Scientist: The target is a phage head morphogenesis domain-containing protein from Micrococcales.

Target sequence: MTYREQIRALGEQAAEQVAAIFASWREELIDTDEAVDLLAAFIAGANSRAVALADLALAATLMQQMGVPVATLGLVPDAGDADRLHKAARTILAVPDVTLERVQRLARAEPLGAASTAFSEGVKRSPHVTGWVRSVSGSGCELCTWWARDGQVWPADHPMPTHKGCTCSQVPTEKETA

Starting minibinder: QRRRELERAMRALLRIIKRMDKKAKRALREGKDDMSADAARQFRNMIRAVRSQVKEIRRQLAELAAQ

This is the structural model for those sequences.
């Protein structure tokens, strides 16, 4: 299973977990405060796993490219993730006639963004990386294809542009600046 | 600061486990039908899932302490 597939699977797992929470909330088995706390916690957990996978994937990619062992960097989720997710969950549940799909959309999208951000930070921090190119997923949209810029090599400290639900990834390369 | 955020998150999850346990016990005490048993089972399943998150937070705290 590829890194991209693993991150997508984390999003789907998070979507399944939030479905159970949403159902319990709709059945009034838990109150809104409890539902918000649970939604935020489970999505934050998915984000942490996504960051750990990004850390491992970068190390594995570099090891394959260089032919020597490469240690992980110890990448972590951004500070404030818990507060941001708590606010997002409360806002979503406050909408009249909120749907499960709306909650699941958040759960699916969050790990993708967390992994992308962590991978980008890893590319920036790694002593082995000088640049990167965008790998557009097979389901990539017109915006992602435009961002690929015909295989342009970006500097290691240039973040990859993303949108919600983006499944594009960075491929580390030698710095042959465009 | 990362450690402090993880500890705060863990405390919130432990409070949720406590509240869910009380709801599960109340459902069993007050009901003797299949719907009450189903509600208790749902609470216990959720407790199991939340405990898994606590385990993950504990693992991350251990990794930070090793740095």
């Amino acid at each position: 299973m590829t890194y991209r597939e693993q991150i997508r699977a984390l999003g789907e797992q998070a979507a399944e977990q939030v479905a159970a929470i949403f159902a319990s909330w709709r059945e009034e088995l838990i109150d809104t405060d409890e539902a918000v706390d649970l939604l935020a916690a489970f999505i934050a957990g998915a984000n942490s796993r996504a960051v750990a996978l990004a850390d491992l994937a970068l190390a594995a990619t570099l090891m394959q490219q260089m032919g020597v062992p490469v240690a992980t960097l110890g990448l972590v989720p951004d500070a404030g993730d818990a507060d941001r997710l708590h606010k997002a969950a409360r806002t979503i549940l406050a909408v009249p006639d909120v749907t499960l799909e709306r909650v699941q959309r958040l759960a699916r999208a969050e790990p993708l963004g967390a992994a992308s951000t962590a991978f980008s930070e890893g590319v920036k921090r790694s002593p082995h990386v000088t640049g990167w190119v965008r790998s557009v997923s097979g389901s990539g949209c017109e915006l992602c294809t435009w961002w690929a810029r015909d295989g342009q090599v970006w500097p290691a400290d240039h973040p990859m542009p993303t949108h919600k639900g983006c499944t594009c990834s960075q491929v580390p390369t030698e710095k042959e600046t465009a | 600061q990362r450690r402090r955020e993880l500890e705060r998150a863990m405390r919130a999850l432990l409070r949720i486990i406590k509240r869910m346990d009380k709801k599960a016990k109340r459902a069993l005490r007050e009901g003797k039908d299949d719907m009450s048993a189903d509600a208790a089972r749902q609470f216990r399943n959720m407790i199991r899932a939340v405990r898994s998150q606590v385990k993950e937070i504990r693992r991350q705290l251990a990794e930070l302490a090793a740095q």

Colleague: All structures and binding changes here are computed predictions, not laboratory measurements.

Scientist: The first trial combines E5F and M20L. The binder's Glu5 hydrogen-bonds to the backbone of target Gly80, and its Met20 grazes target Ile30 and Leu38. What happens?

Colleague: Predicted affinity falls sharply. The variant has no reliable placement on the target, so neither mutation can be singled out.

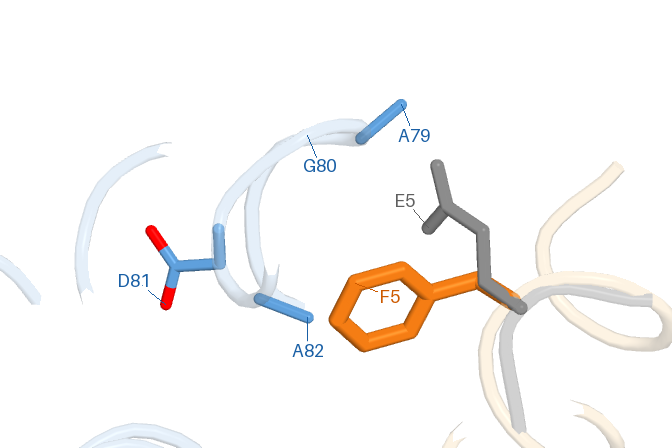
E5F laid onto the parent's pose near target Ala79 to Ala82, with the old side chain gray, the new one orange and target residues blue. Here and below, any dashes link polar atoms that lie close in one sampled model; a bond that most other predictions lack is treated as absent in the text.

Scientist: What about E5L with K23W? Besides Glu5, that replaces Lys23, which forms a salt bridge with target Glu34.

Colleague: This is expected to be a much weaker binder. Its position is again uncertain. Neither new side chain can make the old polar interaction, which may explain it.

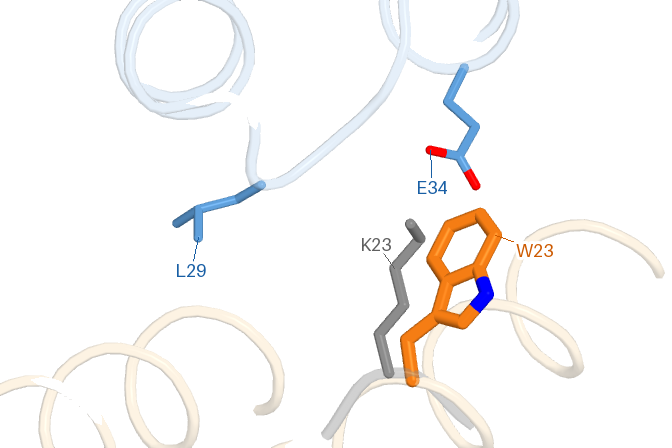
K23W laid onto the parent's pose, with target Leu29 and Glu34.

Scientist: Next come R2Y and A9R. Arg2 rests against target Val76 and Pro77, while Ala9 has no consistent contact.

Colleague: Predicted binding is improved, and this becomes the parent. Tyr2 keeps both contacts and adds a hydrogen bond to target Ser48, while Arg9 reaches target Ala41 and Ala44. Either addition could be responsible.

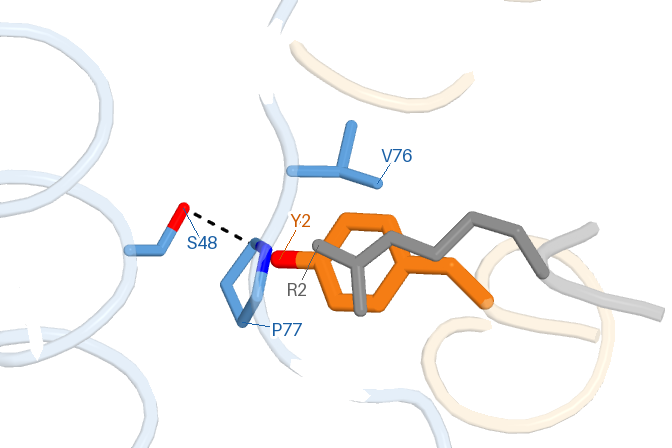
R2Y with target Ser48, Val76 and Pro77.

Scientist: And E5R? In this parent, Glu5 only brushes the target stretch from Asp78 to Ala82.

Colleague: It is predicted to be deleterious. Arg5 lies against target Ala79 and hydrogen-bonds to its backbone, but binder Ile16 loses target Asp37. The contacts don't clearly explain the drop.

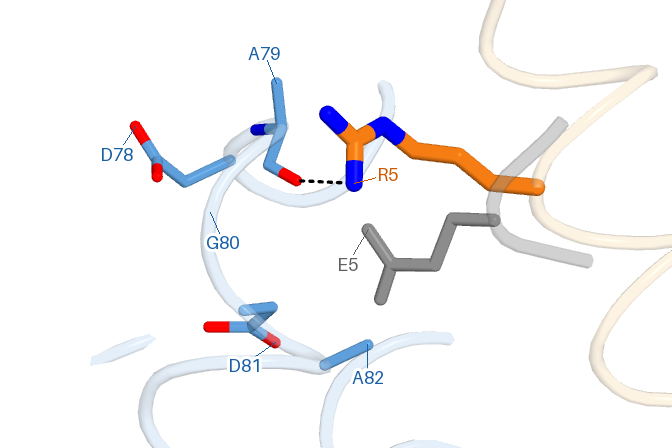
E5R with target Asp78 to Ala82.

Scientist: Leu13 sits against target Ala41. How does L13F fare?

Colleague: It is expected to reduce affinity greatly. Phe13 touches target Leu38 and Phe42 as well as Ala41, yet binder Gln60 loses its hydrogen bond to target Ser48. The ring may be too bulky, shifting the helices.

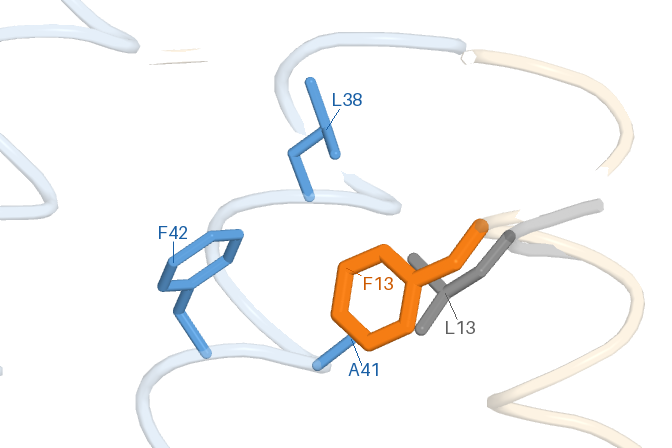
L13F with target Leu38, Ala41 and Phe42.

Scientist: Now I16D with R19E. Ile16 lies against target Glu34, Asp37 and Leu38, and Arg19 forms a salt bridge with that same Glu34.

Colleague: Predicted binding is severely reduced. No dependable pose emerges. Both mutations put negative charge beside an acidic patch, so repulsion is plausible, along with lost packing and the lost bridge.

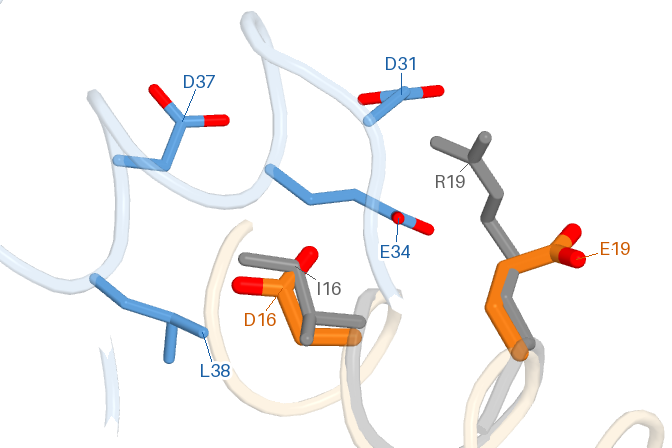
I16D and R19E laid onto the parent's pose, with target Asp31, Glu34, Asp37 and Leu38.

Scientist: On the second helix, Met46 contacts target Ile21, and Gln60 hydrogen-bonds to target Ser48. What do M46N and Q60R do?

Colleague: Predicted affinity falls. Asn46 trades the Ile21 contact for a hydrogen bond to target Ser24, and Arg60 finds no lasting partner. Binder Val50 gains target Leu38, but that apparently doesn't offset the losses.

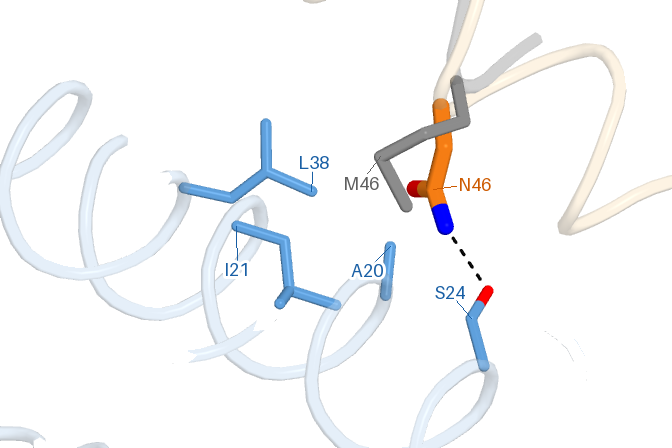
M46N with target Ala20, Ile21, Ser24 and Leu38.

Scientist: Then Q53E with Q60D? Gln53 leans on target Phe42, and Gln60 has that bond to Ser48.

Colleague: The pair is expected to enhance affinity and is carried forward. Glu53 keeps Phe42 and adds a salt bridge to target Arg49, while Asp60 only skims Ser48. The bridge is the likeliest reason, though this trial doesn't isolate it. The gain comes despite binder Asp38 nearing the like-charged target Glu27, and binder Ile16 losing target Asp37.

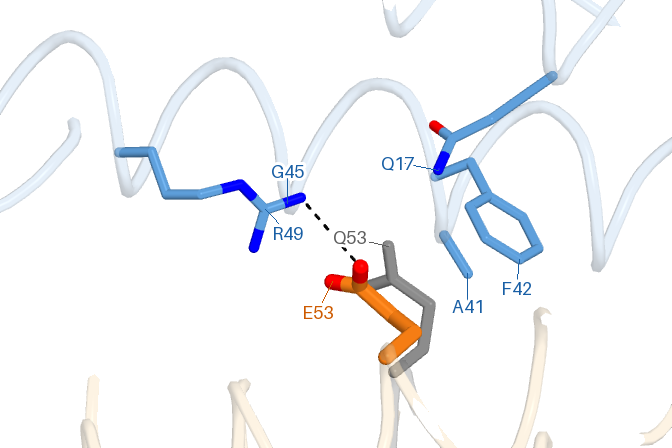
Q53E with target Gln17, Ala41, Phe42, Gly45 and Arg49.

Scientist: What of M46I with E56D? Met46 now lightly touches target Ser24 and Leu38, and Glu56 just reaches target Arg49.

Colleague: That is expected to be a weaker binder. Ile46 meets target Ala20, Asp56 bridges to Arg49, and binder Ile16 regains target Asp37, while binder Gln42 loses target Leu29. Perhaps branched isoleucine fits less well than flexible methionine, but the two mutations can't be separated.

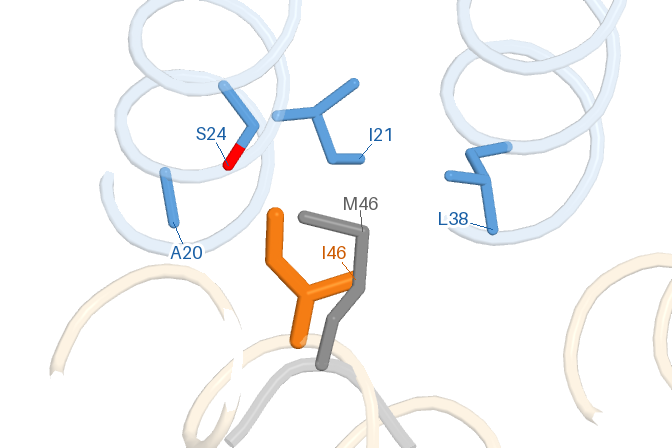
M46I with target Ala20, Ile21, Ser24 and Leu38.

Scientist: Ala49 of the binder contacts target Phe42. What does A49M give?

Colleague: It is predicted to be beneficial, making this the parent. Met49 retains Phe42 and extends to target Gln17, Ala20 and Ile21, and binder Met46 settles against Ile21 again. The longer chain probably fills a largely nonpolar space, outweighing the contacts lost between binder Ala39 and target Leu29 and between binder Gln42 and target Ser24.

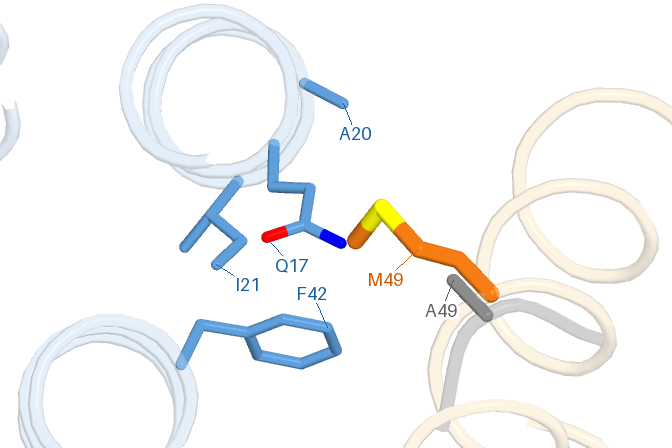
A49M with target Gln17, Ala20, Ile21 and Phe42.

Scientist: And R19K, where Arg19 lies along target Glu34 and forms a salt bridge with it?

Colleague: Predicted binding is essentially unchanged, so the parent stays. Lys19 hardly reaches Glu34. The bridge seems dispensable when the positive charge remains, perhaps because binder Lys23 also pairs with Glu34.

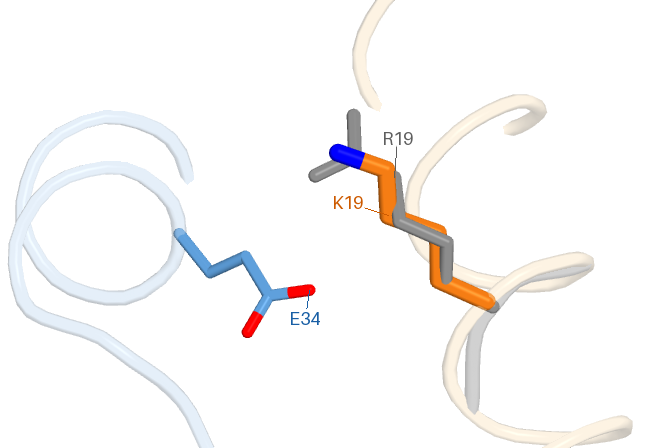
R19K with target Glu34.

Scientist: How about E53T? Glu53 has its contact with target Phe42 and its bridge to target Arg49.

Colleague: Predicted affinity falls steeply. Thr53 loses the bridge and scarcely meets Phe42, while binder Met20 and Met49 lose target Ile30 and Ile21, respectively. Binder Glu56 takes over Arg49, evidently without compensating. Position 53 seems to need length as well as charge.

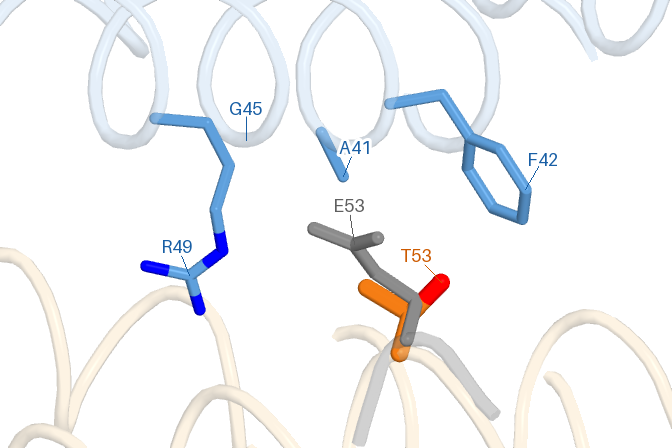
E53T with target Ala41, Phe42, Gly45 and Arg49.

Scientist: Glu56 makes only glancing contact with target Arg49. What does E56A do?

Colleague: It is predicted to be neutral and isn't kept. Ala56 is similarly marginal, suggesting that this glutamate adds little while Glu53 holds Arg49.

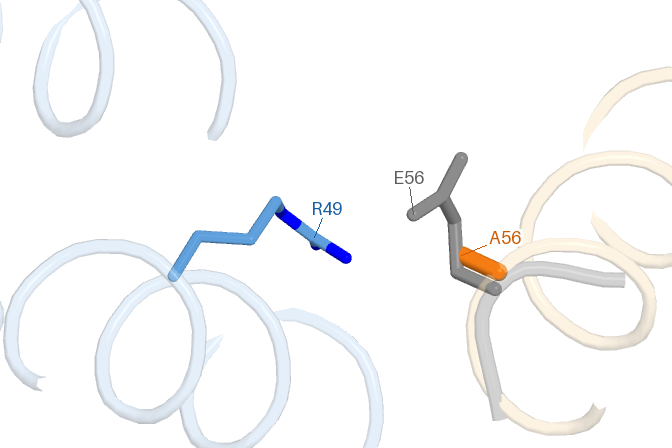
E56A with target Arg49.

Scientist: What about E5D? Glu5 now rests on target Ala82 and hydrogen-bonds to its backbone.

Colleague: Predicted affinity holds about level, and Glu5 stays. The shorter Asp5 only brushes Ala82, so that hydrogen bond appears optional. Since arginine fared worse in an earlier parent, charge or size may matter more here.

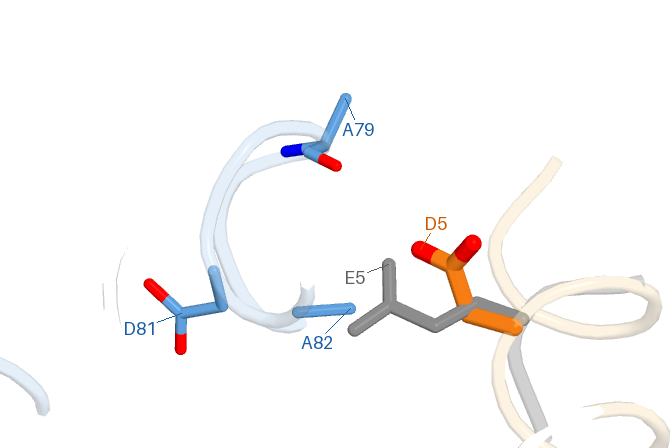
E5D with target Ala79, Asp81 and Ala82.

Scientist: Binder Gln42 hydrogen-bonds to target Glu27 and contacts target Leu29. How does Q42V compare?

Colleague: Predicted binding is about the same, leaving the parent in place. Val42 keeps Leu29 without the hydrogen bond, which probably contributes little.

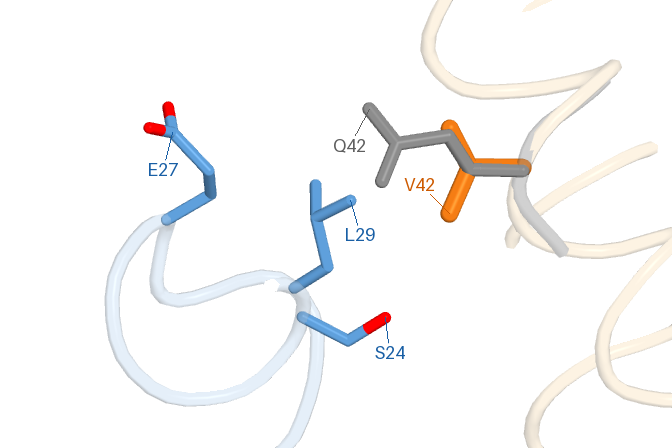
Q42V with target Ser24, Glu27 and Leu29.

Scientist: Suppose E56A comes with R58E. Glu56 skims target Arg49, and Arg58 has no regular partner on the target.

Colleague: Together they are predicted to be neutral, and neither is adopted. Ala56 remains peripheral and Glu58 is unengaged, which probably explains why reversing its charge is tolerated.

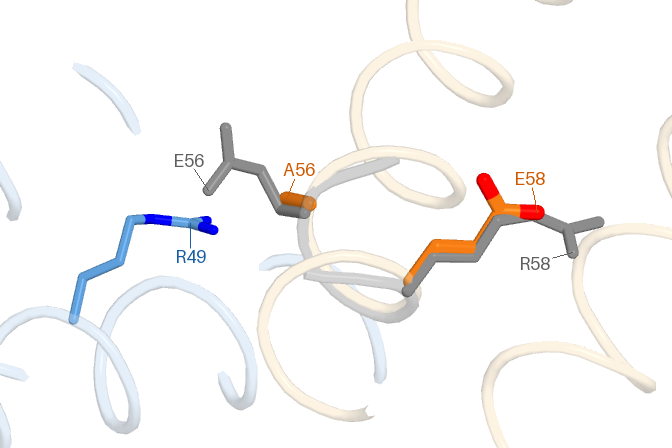
E56A and R58E, with target Arg49.

Scientist: And E53V with Q67H? Glu53 engages target Phe42 and Arg49, while the terminal Gln67 grazes target Gly74.

Colleague: Predicted binding is heavily reduced. Val53 keeps Phe42 but loses the bridge, and His67 makes no stable contact. Binder Glu56 again picks up Arg49, while binder Arg9, Met20 and Met49 lose target Ala44, Ile30 and Ile21, respectively. The resemblance to E53T points to position 53, although Q67H could contribute.

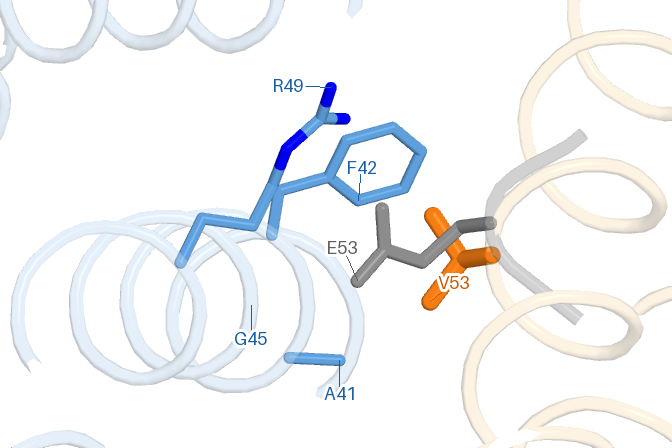
E53V with target Ala41, Phe42, Gly45 and Arg49.

Scientist: Which design comes out best overall?

Colleague: The one carrying R2Y, A9R, A49M, Q53E and Q60D. It is expected to be a much stronger binder than the start, and its interface is modelled with confidence.

Final sequence: QYRRELERRMRALLRIIKRMDKKAKRALREGKDDMSADAARQFRNMIRMVRSEVKEIRRDLAELAAQ

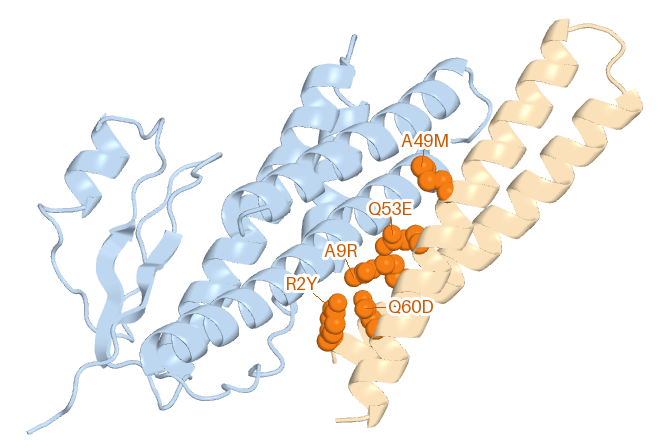
The final complex, with the target pale blue, the binder pale orange and the side chains that differ from the start as orange spheres.

Scientist: So what does this target want from a binder?

Colleague: The predictions favor nonpolar packing bordered by complementary charges. On the binder's second helix, that means methionines at 46 and 49 against target Ile21, Phe43 on target Leu29, and Met49 and Val50 on target Phe42. Position 53 favors glutamate, which reaches both Phe42 and target Arg49.

On the first helix, they favor Leu13 against target Ala41, Ile16 against target Leu38, and positive side chains at 19 and 23 facing target Glu34. Tyr2, by target Ser48, Val76 and Pro77, and Arg9, over target Ala41 and Ala44, are favored as a pair. Position 5 accepts either acid, while binder positions 42, 56 and 58 look tolerant.

The predictions argue against phenylalanine at 13, arginine at 5 and short, branched residues at 53. Less certainly, since these mutations came in pairs, they discourage acids at 16 and 19, hydrophobic residues at 5, tryptophan at 23 and replacing Met46.